# Reviewing a minibinder interface on an Aha1-like domain

The surface under review belongs to an Activator of Hsp90 ATPase homologue 1/2-like C-terminal domain-containing protein. It runs from an exposed strand edge, past several loops, to an adjoining helical face. The binder has 65 residues, forming a short leading loop and three helices.

Target sequence: MTDNELDDQPIEEETTELRITRTVDTPREHLWEAWTDPEQVAKWWGPNGFTTTVHEMNVRLGSVWRFVMHGPDGADYRNEFVSDEIVEPERLIYTHPPNEENGFLRFQVTVAFDEGDGGRNDLTFRMDFDSAAERETLEEFGGVEAADQTLDRLGGFLTNGGAGGGE

Starting binder: MFLRNAIRYFFHYYLEGLPEEAREYFAEALEELFRLARSDDPESQEQYRELKKELRETFREARAQ

This is the structural model for those sequences.
Amino acid sequence: MTDNELDDQPIEEETTELRITRTVDTPREHLWEAWTDPEQVAKWWGPNGFTTTVHEMNVRLGSVWRFVMHGPDGADYRNEFVSDEIVEPERLIYTHPPNEENGFLRFQVTVAFDEGDGGRNDLTFRMDFDSAAERETLEEFGGVEAADQTLDRLGGFLTNGGAGGGE
Amino acid sequence: MFLRNAIRYFFHYYLEGLPEEAREYFAEALEELFRLARSDDPESQEQYRELKKELRETFREARAQ
């Protein structure tokens, strides 16, 4: 089965979404806590080799979440989000606003936790961009790998006891 | 150490191991790609496609070493 590119001309991929899913052996409430407790977020957030300092994180509609990520290269990276939707323990939506301090890439993240069979839960991590071009650029040049590593670190954190097992 | 914007950490995986000059070149070019991608005018979109093609080729070569 090929896609419909031959039927519609010109075929420009209009998808503005990146989506990653994981299935984890962790109760949904623990996933929620890992994503909403600043002390836990600081223990797992970031691609391999990064550490994170959480300066501000109130899990409230419209609040600003401010992190600084410390890279293995010795550089620090400002990371700021604004919360858009909070539906405990099912879903978080937050936005990376474009500005000089964050960089001029706007994207919205949806993190959803869905209960599955036998105590397993599905984690969906979705990024929505303003344009397909922005999605393509991030995807092409390492953004999926960075997100995959971050979610792998979350998995390791949760396996080590979550809230009580972090460094 | 100079505080960088968040977009640059996305590219760390692809830039790790490159000489400092090359890492700065790619990081600056990638930020320019996002600036061009956000503009609606046809000239910016053409520049986006051209720069992206150039970076893709250079990036692939650097990654294959």

All structures and binding outcomes here are computed, with no affinity measurement behind them. Each trial edits the running best binder.

## The helical face and its flanking loops

Trial 1 evaluates L30Y+F34Y+R56L, and the result is a far looser predicted binder than the starting design. Beforehand, binder L30 rests on target F141, F34 lies among target L105, E134, T137 and L138, and R56 pairs with target E140. The variant cannot be placed reliably. Buried hydroxyls and a lost salt bridge are plausible costs, but cannot be separated.

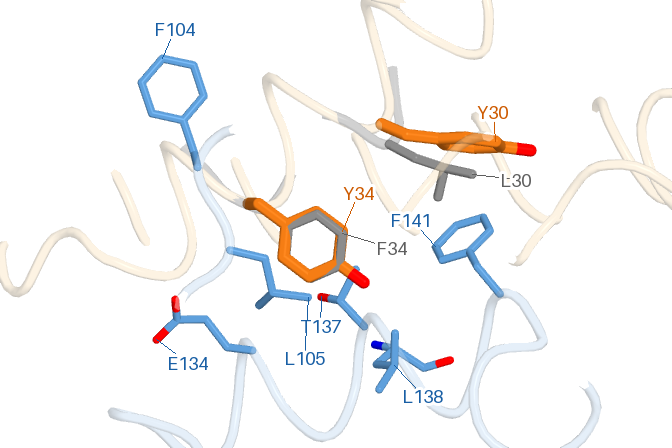
F34Y and L30Y near target L105, L138 and F141, with old side chains gray, new ones orange and target residues blue. In every panel, a dashed line is a polar contact in that particular model; a bond that most other predictions lack is treated as absent in the text.

Per the model, H12Y+E31V in trial 2 probably boosts affinity. In helix 1, Y12 keeps the histidine's contacts with target F50, P72 and D73 and adds a hydrogen bond to the D73 backbone. In helix 2, V31 reaches target E101 and N102, where glutamate made no lasting contact. Removing a negative charge beside E101 may also help. Both edits carry forward.

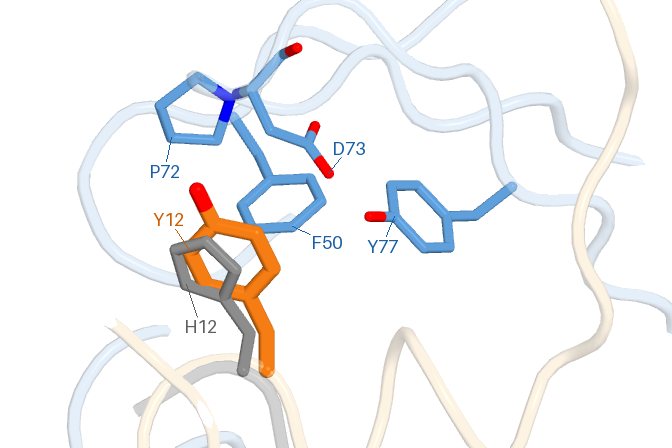
H12Y beside target F50, P72 and D73.

Trial 3, M1E+A37F: a much worse predicted binder. Binder position 1 contributes little either way. In helix 2, F37 extends beyond target A133 to S131 and E134, but binder Y48 loses its hold on A133, including a backbone hydrogen bond. The ring may crowd out its neighbor.

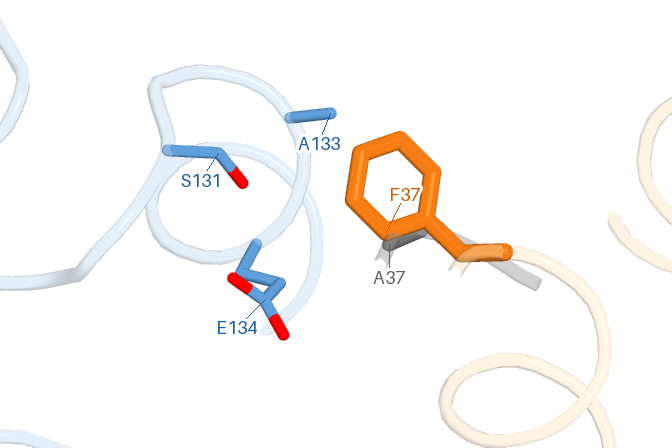
A37F against target S131, A133 and E134.

## Around target L138 and F141

Trial 4 tests F11L+Y48E, which yields a looser binder in the prediction. Binder F11 spans target L138 and F141, whereas leucine reaches only F141. In helix 3, E48 merely grazes target A133 and T137, giving up the tyrosine's hydrogen bonds to both. Either loss could matter.

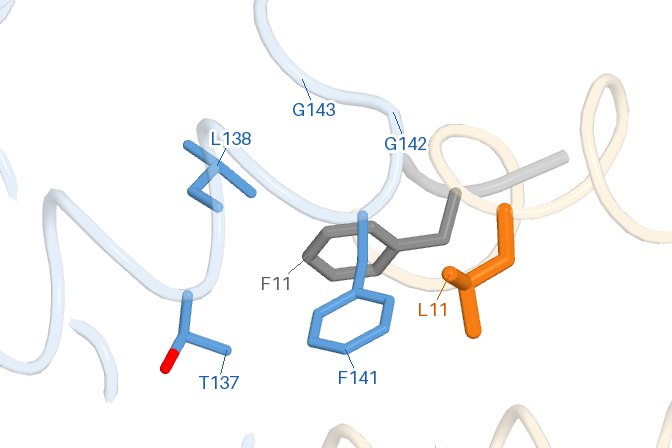
F11L near target L138 and F141.

The model suggests that F11Y+Y14L in trial 5 lowers affinity. Binder L14 still meets target F141, as tyrosine did, but Y11 leaves L138 and only brushes F141. A hydroxyl may fit poorly in this nonpolar spot, though the edit is not tested alone.

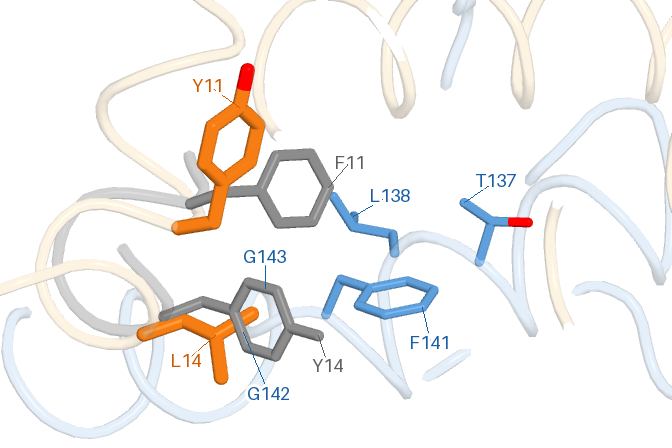
F11Y and Y14L near target L138 and F141.

Trial 6, R8E+F34L: a worse binder, as computed. Binder position 8 stays against target Y77 despite the charge reversal. L34 retains target L105 and T137 but loses G103, E134 and L138, suggesting that leucine underfills the site.

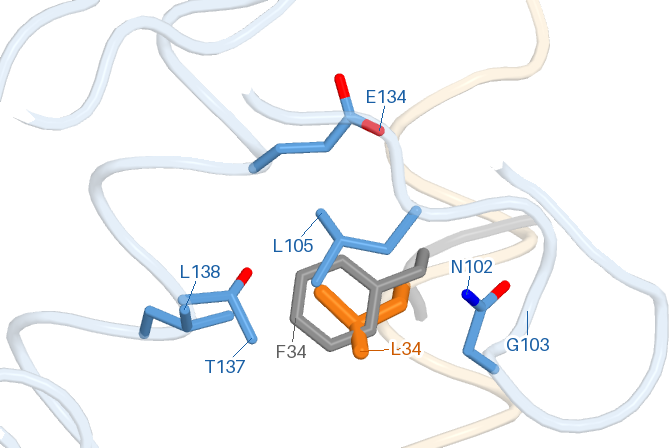
F34L among target G103, L105, E134, T137 and L138.

In trial 7, F11Y+L30W+V31L gives a far looser predicted binder than the running best. Binder W30 keeps target F141, adds L138 and hydrogen-bonds to the T137 backbone. However, Y11 disengages from the target, and L31 keeps N102 but loses E101. The tryptophan may compete for the space position 11 normally fills.

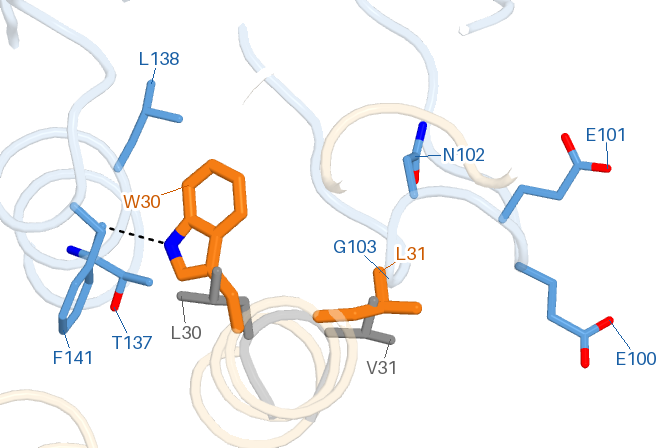
V31L and L30W with target E101, N102, T137, L138 and F141.

## Beneath helix 1 and along the A133 rim

According to the model, Y9F+F10R+L30Q in trial 8 probably lowers affinity sharply. Originally, binder Y9 nestles among target P47, F50, M69 and Y77, F10 meets H96 and F107, and L30 covers F141. No dependable complex emerges for the variant. Burying arginine and glutamine in place of nonpolar groups is a likely cost.

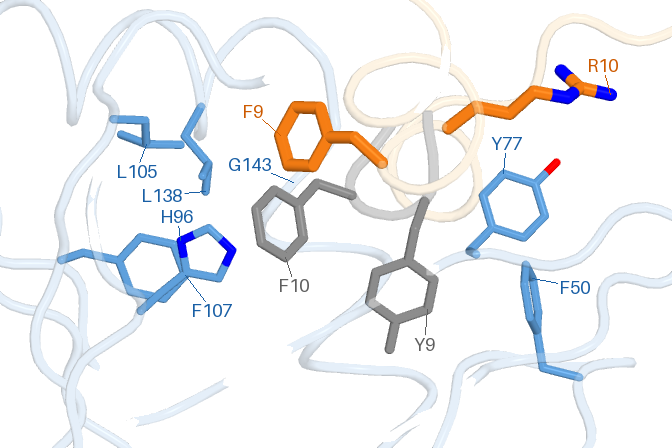
Y9F and F10R overlaid on the earlier design's pose, near target F50, Y77, H96 and F107.

Trial 9, M1L+L30E+R49L: a much worse binder by prediction. Binder M1 only skims target G74, and R49 has no regular partner. With the variant's placement uncertain, suspicion falls on L30E, which would put a charge against target F141.

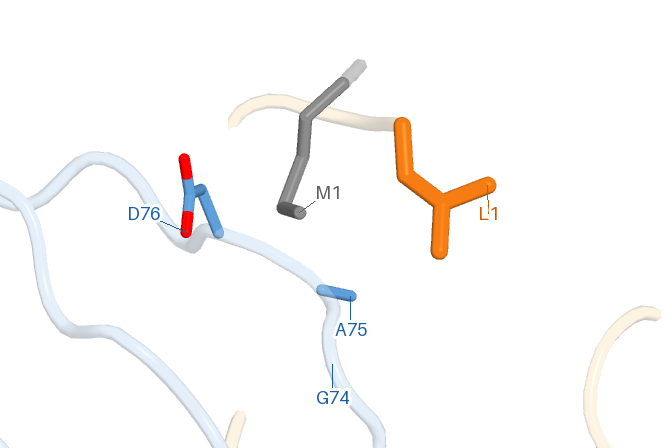
M1L overlaid on the earlier design's pose, near target G74, A75 and D76.

Trial 10 evaluates N5S+I7L+Y48W, and the resulting binder is predicted to be tighter than the running best. Binder S5 stays beside target E101 without asparagine's backbone hydrogen bond, and L7 takes over isoleucine's contact with N102. W48 gives up the hydrogen bond to target A133 but still leans on it, keeps the bond to T137 and adds E136. The broader ring may cover this rim better, although credit belongs to the set. All three edits carry forward.

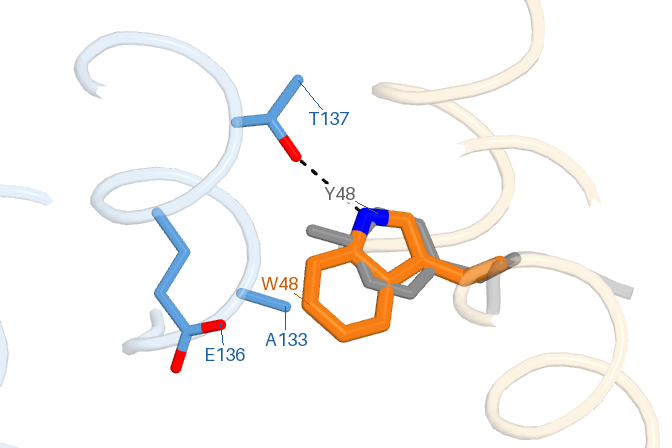
Y48W against target A133, E136 and T137.

Per the model, R4Y+F34M in trial 11 probably weakens binding. Binder R4 lies along target A75 and Y77 while its backbone hydrogen-bonds to D76 and R78, and Y4 loses all of this. M34 keeps target L105, E134 and T137 but not G103 or L138. Loss of the strand pairing may be the greater cost.

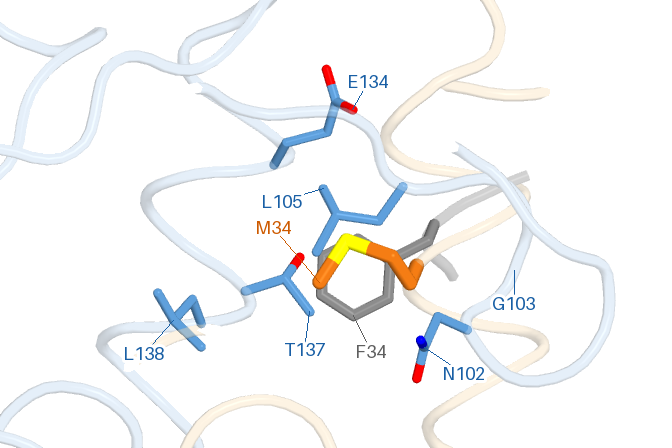
F34M near target L105, E134, T137 and L138.

Trial 12, Y9A+W48K: a worse predicted binder. Binder A9 still meets target F50 and Y77 but no longer reaches P47, M69 or N79. K48 drops target E136 and the T137 hydrogen bond, and hardly reaches A133. Removing both rings presumably leaves too little surface covered.

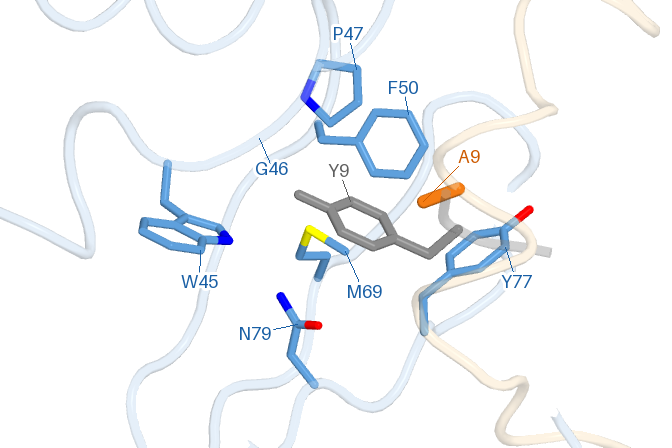
Y9A among target P47, F50, M69, Y77 and N79.

## The strand edge and the D130 corner

Trial 13 tests F2R+L3E+R4H, giving a binder expected to be about as tight as the running best, which stays in place. Binder R2 gains a backbone hydrogen bond to target D76, while E3 trades contacts with V68 and D76 for a salt bridge to R78. H4 loses target A75 but preserves Y77 and the strand pairing. Bonds between backbones may explain why such different side chains are tolerated.

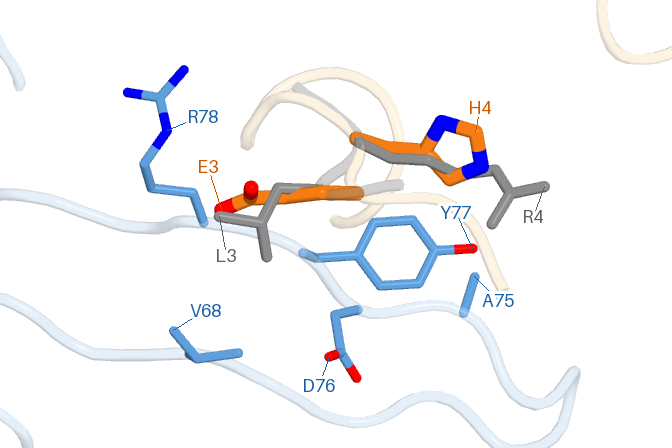
R4H and L3E along target V68, D76, Y77 and R78.

The model indicates that F2Y+Y9Q+F34M in trial 14 probably leaves affinity about unchanged, and the edits are not kept. Binder Y2 adds a backbone hydrogen bond to target D76. Q9 retains target F50, M69 and Y77 while losing P47 and N79, and M34 this time keeps L138, losing only G103. Gains may offset losses, but neither aromatic ring appears indispensable.

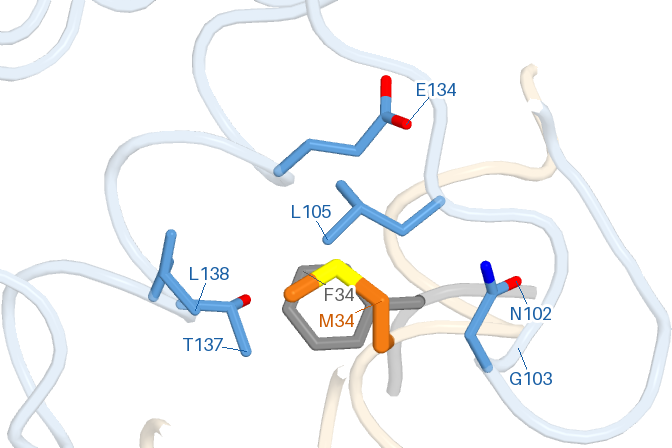
F34M beside target G103, L105 and L138.

Trial 15, R4K+L33P+R38I: a far worse binder, as modelled. In the running best, binder R4 pairs with the target strand, L33 lies on target T137 and F141, and R38 forms salt bridges to D130 and E134. The variant finds no convincing position. Proline may disrupt helix 2, and isoleucine cannot replace the salt bridges.

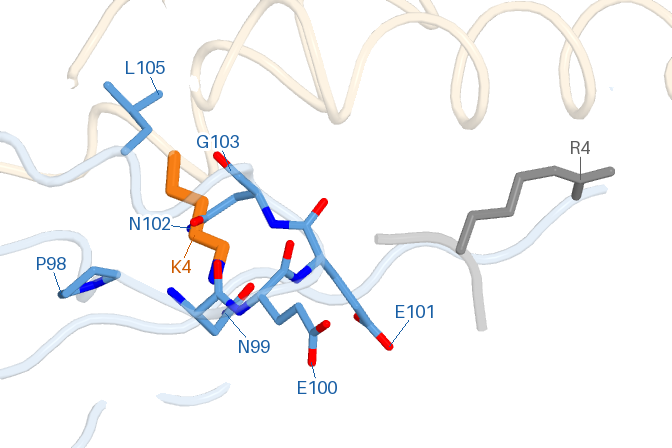
R4K overlaid on the earlier design's pose, with target E100, E101, N102 and L105.

Trial 16 evaluates F10L+R38K, and the predicted binder is looser than the running best. Binder L10 leaves target H96, L105 and F107 and makes only glancing contacts between L138 and A146. K38 preserves arginine's salt bridges and its hydrogen bond to the target F104 backbone, so the missing ring is the likelier cause.

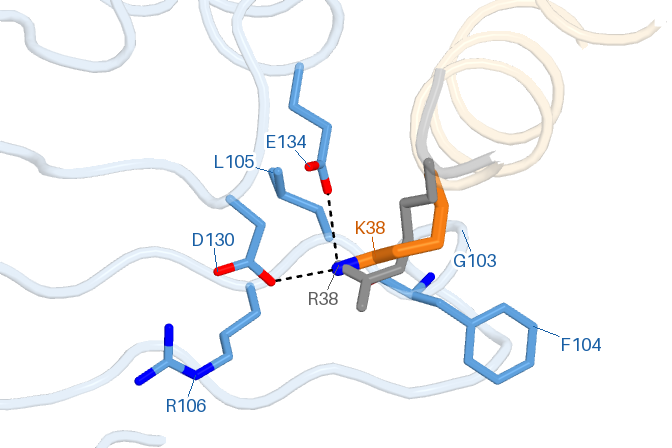
R38K with target F104, D130 and E134.

## What the target favors

The best design overall comes from trial 10 and carries N5S+I7L+H12Y+E31V+Y48W. It is predicted to bind far better than the start, with a confidently modelled interface.

Final binder: MFLRSALRYFFYYYLEGLPEEAREYFAEALVELFRLARSDDPESQEQWRELKKELRETFREARAQ

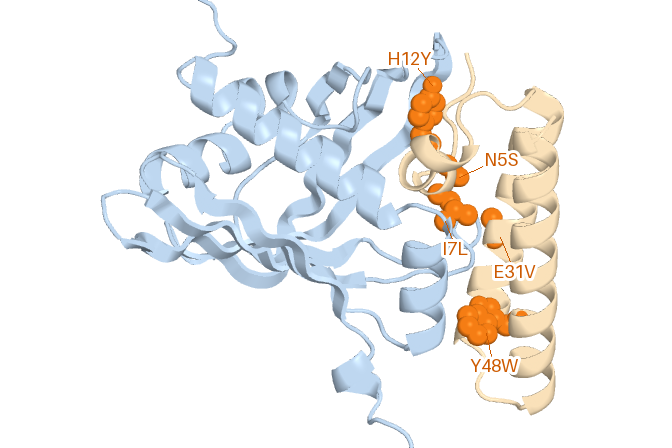
The final complex, with the target pale blue, the binder pale orange and side chains that differ from the start as orange spheres.

Most trials change several residues together, so preferences at single positions are inferences. The predictions favor a nonpolar center, with binder F10 against target H96, L105 and F107, and binder F11, L30 and L33 gathered around target F141. Binder position 34 suits phenylalanine between target L105 and L138, with methionine tolerated in one combination.

At the edges, they favor tyrosine at binder position 12 by target P72 and D73, and tryptophan at 48 over target A133 and T137. Position 9 seems to need reach toward target M69, which tyrosine or glutamine supplies. The leading loop should keep its backbone paired with target D76 and R78. Positive side chains at binder positions 38 and 56 complement target D130, E134 and E140.

The predictions argue against leucine at binder positions 10, 11 and 34, tyrosine at 4 and 11, polar or bulky replacements at 30, proline at 33, a large ring at 37 and charged residues at 48.